# Antibody Fv variants against YoeB

The target was the bacterial putative mRNA interferase YoeB.

Target sequence: MRSIAFNNRSFEEYEKLRRKNKTLHKKLLNLLIEMQRGKPWEGIGKPELLKGNYAGLWSRRISDRDRVIYRFDDKMIYIYAIGGHYDDR

Starting Fv, numbered sequentially along each chain: VH: QVQLVQSGAEVKKPGSSVKVSCKASGGTFTSYIMHWVRQAPGQGLEWIGRINPKDGDTNYNQKFKGRATITADKSTSTAYMELSSLRSEDTAVYYCARSRATNVAKFDYWGQGTLVTVSS VL: QIQLTQSPSSLSASVGDRVTITCSASSSVFTMYWYQQKPGKAPKAWIYYTSYLESGVPSRFSGSGSGTDYTLTISSLQPEDFATYYCQQFSPGLWTFGGGTKVEIK

A model of the two together, with the target as the first chain:
């Protein structure tokens, strides 16, 4: 089961969701748990490999608007951003 | 079992272009990201750019934007890097390297390198 | 855009010496990768995920670090360890190498 790492920015974004949007925070927790137990490249939230300025990262949906932006290896899941649009490019 | 085999050495004149190929065998070509990295004589490694062969998405080191073009041909499992407006300082060994979609940050396999010499 | 600064750029040491190579990032990164390159050869993946050795890498090698500061250490230098070592990081959309550290045996 992979461990999860946040950077300073994604941790602040995580805490903002925890405080201000409990429904979305619960969805995020479900995604994180699924990623830890299973394969980070498939599952809920439409996992996709990103393009352009986000190349090398993955995205999963936590709502119509909000995403978790991440990458992984065989040991870790690295959370880069949580929240609104990751931008089309 | 994974192999990346590059085209042979090239000698070019300033102002011309060079196109280096990298043929992948073993594994699924569209499951990984193909990168180009160069090394000038006696110097370090310099990332040029990358392509996702699945959809053709590219991205470049800003230093090479406008001069480097990376492409891929899924039917032949081959990636290409073209560098235009060559200068003597572009003399280098050019490597292709790949990373897995499941670990995009690490270059797990490298081609043998292609020496490109730019001389007048 | 993250820059990696390796130190030293080169060093000369005796067989059996402890050798430490540093890699400093201009801003915090999650992890560091290291490659060994011998003359005339392509680089080889050596240490991944900051501290894990690739298959076949001798246990005298170790990696450590977090944030901006990372190290590769050879606990007892051997003749086959002379090579240039590169650190590498990933930032979104950009793969960056350090300038390299050439290790020579006295």

Every structure and binding outcome here came from prediction, and nothing was measured.

## CDR-L3, CDR-H3 and CDR-L1

The first variant, light F90K, replaced a CDR-L3 phenylalanine that rested against target Gly56, Leu57 and Arg71. Computed binding went down sharply from the starting design, which remained the parent. No reliable pose emerged. Lysine probably gave up a broad nonpolar surface while bringing positive charge near target Arg71.

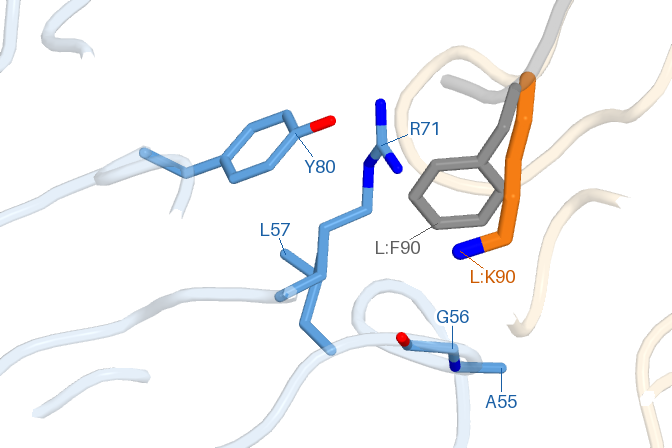
Light F90K is overlaid on the parent's pose, with the old side chain gray, the new one orange, and target residues including Gly56, Leu57 and Arg71 blue. These views use one predicted model apiece and draw its polar contacts as dashes; the description keeps to bonds found in a majority of the models.

Heavy N103G/light T31V changed a CDR-H3 asparagine lying against target Asp73 and a CDR-L1 threonine grazing target Arg71 and Tyr78. The pair ranked far worse and could not be placed with confidence. Glycine may have loosened its loop, and valine lacks threonine's hydroxyl, but neither effect was isolated.

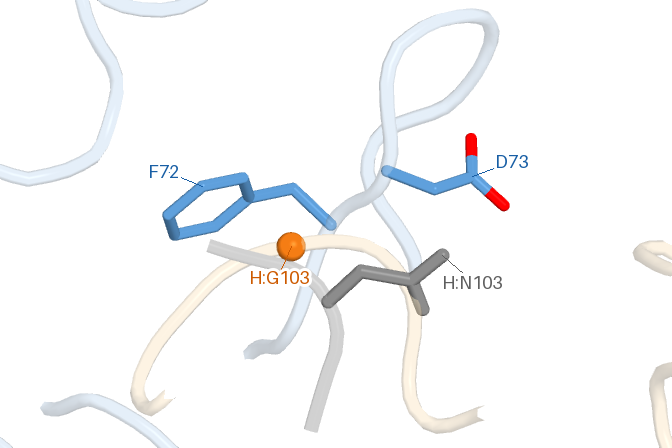
Heavy N103G is overlaid on the parent's pose near target Phe72 and Asp73.

Heavy A101I/K106Y altered CDR-H3, where Ala101 made a backbone hydrogen bond to target Trp58 and Lys106 had no lasting target contact. Computed binding went up, and both edits entered the parent. Ile101 leaned on target Leu49, Tyr106 found no steady partner, and light Tyr49 traded target Met76 for Asp73. The new nonpolar contact or a change in loop support could have helped.

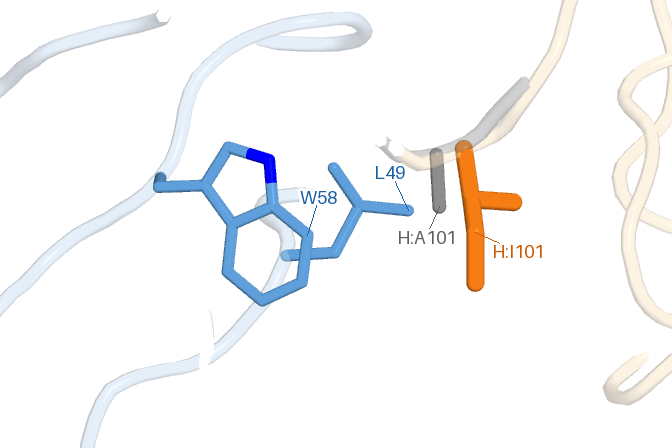
Heavy A101I is shown with target Leu49 and Trp58.

Light F30G removed a CDR-L1 ring that spanned target Ala5, Phe6, Asn7, Tyr78 and Tyr80. It was computed to be strongly unfavorable, with no dependable pose. Glycine presumably left this patch, formed mostly by strands, uncovered and made the loop more flexible.

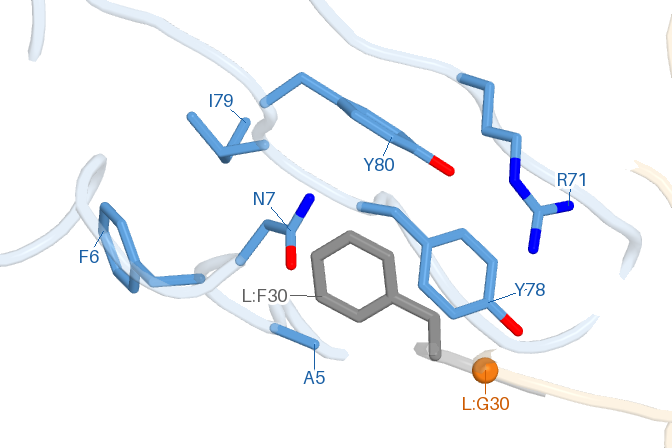
Light F30G is shown with target Ala5, Phe6, Asn7, Tyr78 and Tyr80.

Light W95L shrank a CDR-L3 residue that touched target Ala55. The variant ranked worse. Leu95 held no steady target contact, light Phe90 also lost Ala55, and light Thr31 lost its hydrogen bond to target Arg71. The large indole may have both reached the target and braced its neighbors.

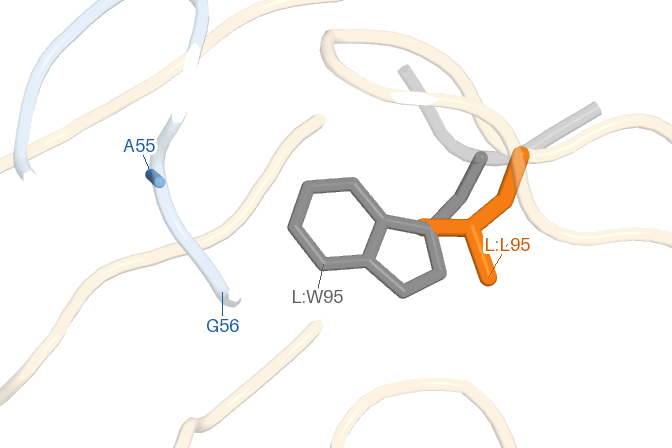
Light W95L appears beside target Ala55 and Gly56.

Light F30M/Y52K replaced both the ring over the target's strands and a CDR-L2 tyrosine lying against target Lys75. Computed binding went down. Met30 kept target Asn7, Tyr78 and Tyr80 but lost Ala5 and Phe6, while Lys52 only brushed Lys75. Reduced coverage, the pairing of two positive side chains, or both could have been responsible.

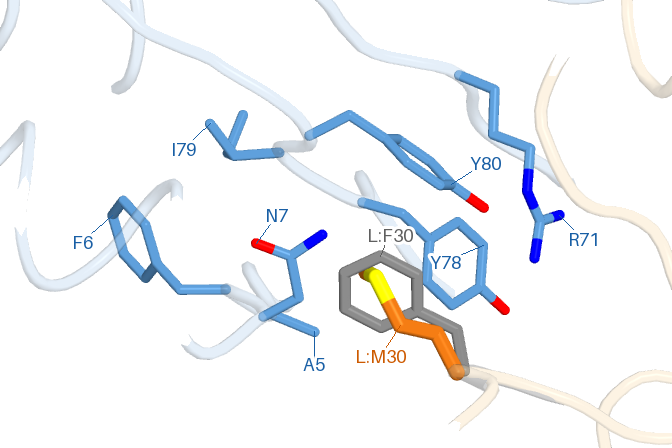
Light F30M is shown with target Ala5, Phe6, Asn7, Tyr78 and Tyr80.

## The target loop from Leu49 to Leu57

Heavy D57G removed a CDR-H2 aspartate that lay against target Lys51 and hydrogen-bonded to the backbone of target Gly52. The edit was computed to be unfavorable. Glycine kept neither contact, and heavy Ile101 lost target Leu49, suggesting that the aspartate helped seat the heavy chain on this loop.

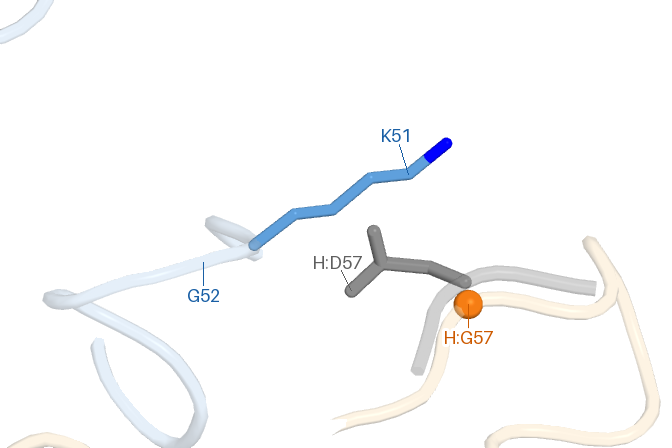
Heavy D57G appears beside target Lys51 and Gly52.

Light F90N put a small amide in place of the ring contacting target Ala55, Gly56, Leu57 and Arg71. It ranked far worse and gave no trustworthy pose. Because neutral asparagine fared poorly as lysine had, loss of the aromatic surface seemed a better explanation than charge alone.

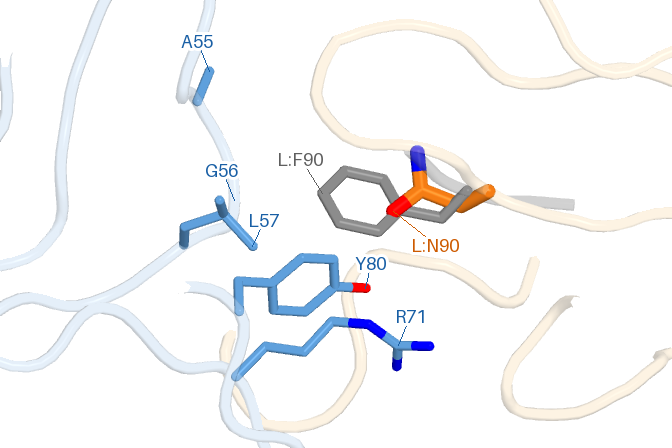
Light F90N is shown with target Ala55, Gly56, Leu57 and Arg71.

## Around target Arg71 and Asp73

Heavy N103W enlarged an asparagine that only skimmed target Phe72 and Asp73 in this parent. Computed binding went down steeply, and the complex could not be modelled reliably. The indole was probably too bulky for the space available.

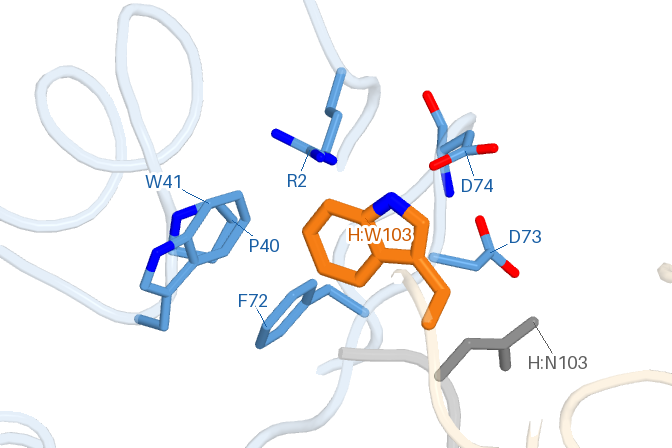
Heavy N103W is overlaid on the parent's pose near target Trp41, Phe72, Asp73 and Asp74.

Light T31M replaced a threonine that hydrogen-bonded to target Arg71 and touched Tyr78. This variant ranked far worse. Methionine kept the Tyr78 contact but not the hydrogen bond, and light Phe90 lost target Ala55. The site appeared to suit a short side chain whose hydroxyl could accept a bond from arginine.

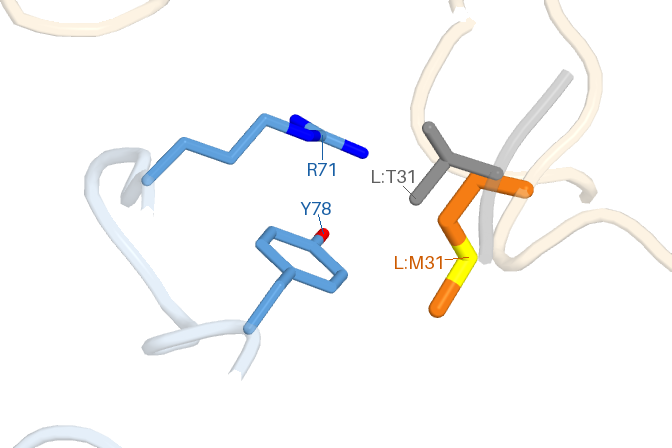
Light T31M appears with target Arg71 and Tyr78.

Heavy N103D turned the amide skimming target Phe72 and Asp73 into a carboxylate. It ranked better and became the parent. Asp103 settled against target Asp73 despite their like charges, and light Thr31 lost its contacts with target Arg71 and Tyr78. These contacts did not explain the gain, although aspartate, unlike glycine or tryptophan, preserved asparagine's size.

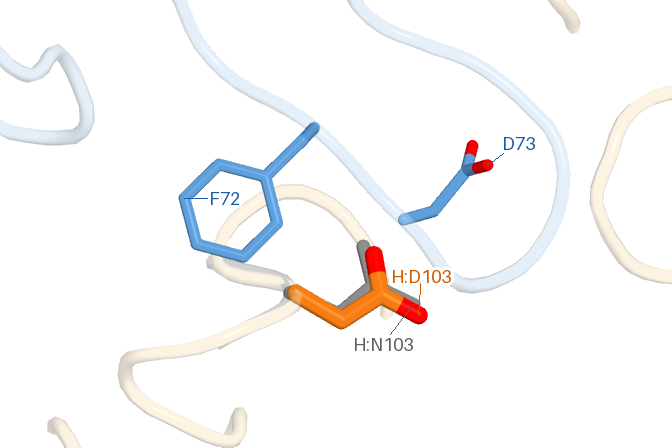
Heavy N103D is shown with target Phe72 and Asp73.

## CDR-H3 and the neighboring CDR-L1

Heavy V104Q exchanged a valine resting on target Gly56 for a longer, polar residue. The edit was computed to be favorable and was carried forward. Gln104 still met Gly56, heavy Arg50 reached target Ala55, and light Thr31 regained target Arg71 and Tyr78. The charges of heavy Asp103 and target Asp73 were also no longer close, so the benefit may have come from resettling the surrounding interface.

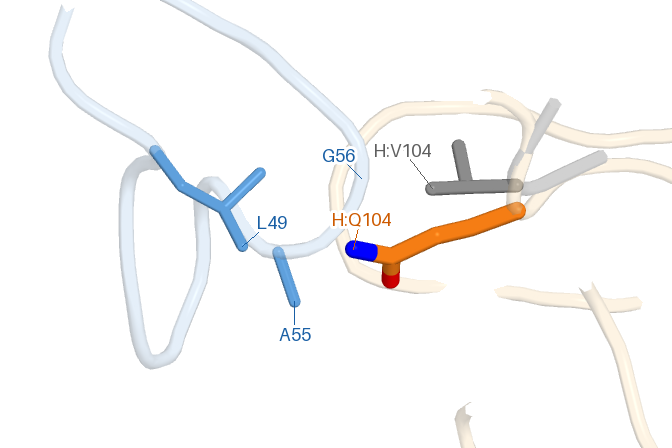
Heavy V104Q appears with target Leu49, Ala55 and Gly56.

Light F30L/Y33R changed the ring over the target's strands and a tyrosine lightly touching target Arg71. Computed binding went far down. Leu30, like methionine, kept target Asn7, Tyr78 and Tyr80 but lost Ala5 and Phe6, and Arg33 brought positive charge close to Arg71. Lost coverage and repulsion were both plausible causes and could not be separated.

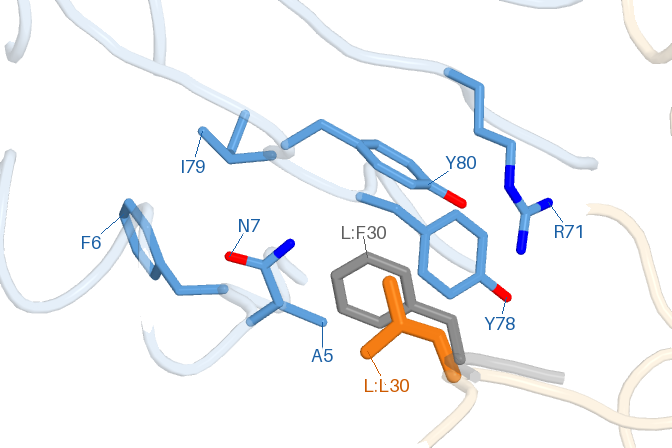
Light F30L is shown with target Ala5, Phe6, Asn7, Tyr78 and Tyr80.

Heavy I101A restored alanine where isoleucine contacted target Leu49. Computed binding was essentially unchanged, and the parent kept Ile101. Alanine only grazed target Leu49 and Trp58, while heavy Thr102 gained a backbone hydrogen bond to Trp58. That bond may have compensated, or the earlier paired gain may have owed more to heavy Tyr106.

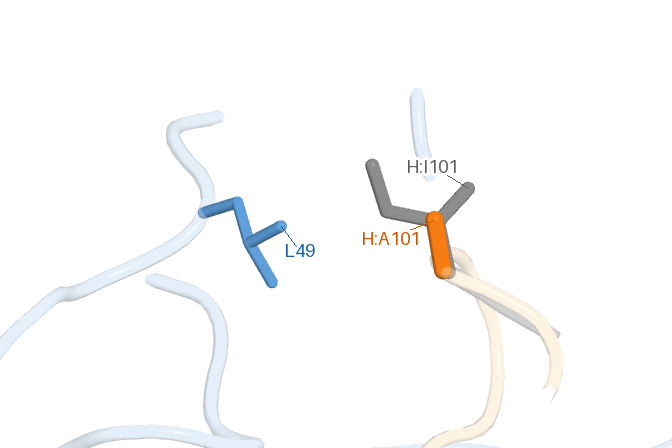
Heavy I101A appears beside target Leu49.

Heavy R100K swapped an arginine salt-bridged to target Asp74 for another positive residue. The variant ranked about the same, so Arg100 stayed. Lysine formed no lasting target contact, implying that the bridge contributed little, perhaps because water competed for both charges.

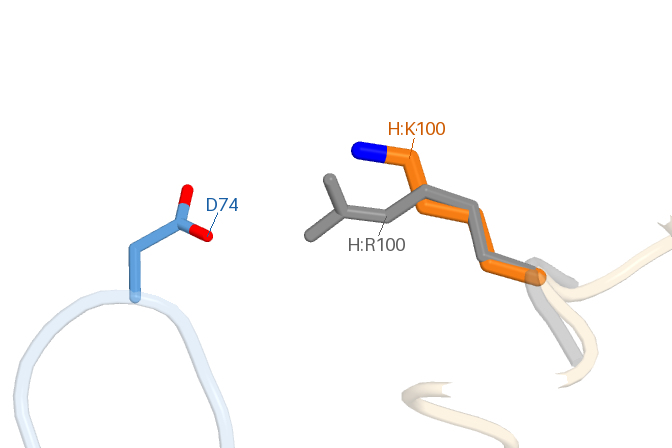
Heavy R100K appears beside target Asp74.

## The whole interface

The best design carried heavy A101I/N103D/V104Q/K106Y. It ranked far better than the start, and its interface was predicted with confidence.

Its sequence: VH: QVQLVQSGAEVKKPGSSVKVSCKASGGTFTSYIMHWVRQAPGQGLEWIGRINPKDGDTNYNQKFKGRATITADKSTSTAYMELSSLRSEDTAVYYCARSRITDQAYFDYWGQGTLVTVSS VL: QIQLTQSPSSLSASVGDRVTITCSASSSVFTMYWYQQKPGKAPKAWIYYTSYLESGVPSRFSGSGSGTDYTLTISSLQPEDFATYYCQQFSPGLWTFGGGTKVEIK

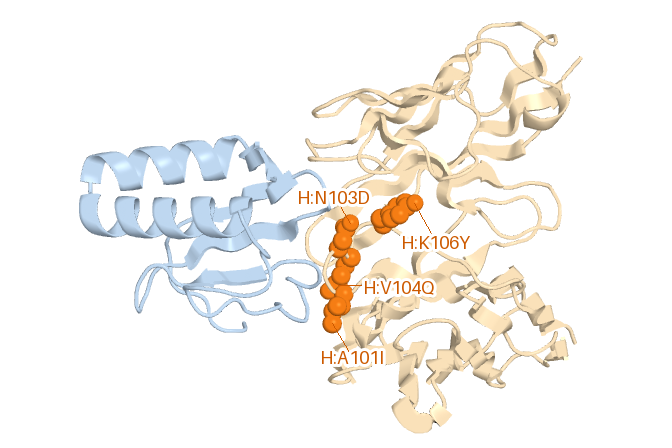
The final complex is shown with the target pale blue, the binder pale orange, and side chains differing from the start as orange spheres.

On the light chain, the predictions favored aromatic rings: Phe30 over the target's strands, Phe90 against target Leu57 and Arg71, and Trp95 at target Ala55. They also favored the small hydroxyl-bearing light Thr31 beside target Arg71.

On the heavy chain, they favored Asp57 at target Lys51 and Gly52, a compact Asp103 beside target Asp73, and glutamine over valine at position 104. Heavy positions 100 and 101 tolerated lysine and alanine respectively, while Tyr106 was never tested alone.

The changes to avoid, by these predictions, were removing those light-chain rings, stripping the side chain of heavy Asp57, and adding bulk at heavy 103 or light 31. Positive charge near target Arg71 also looked unfavorable, though it was only ever introduced together with the loss of a ring.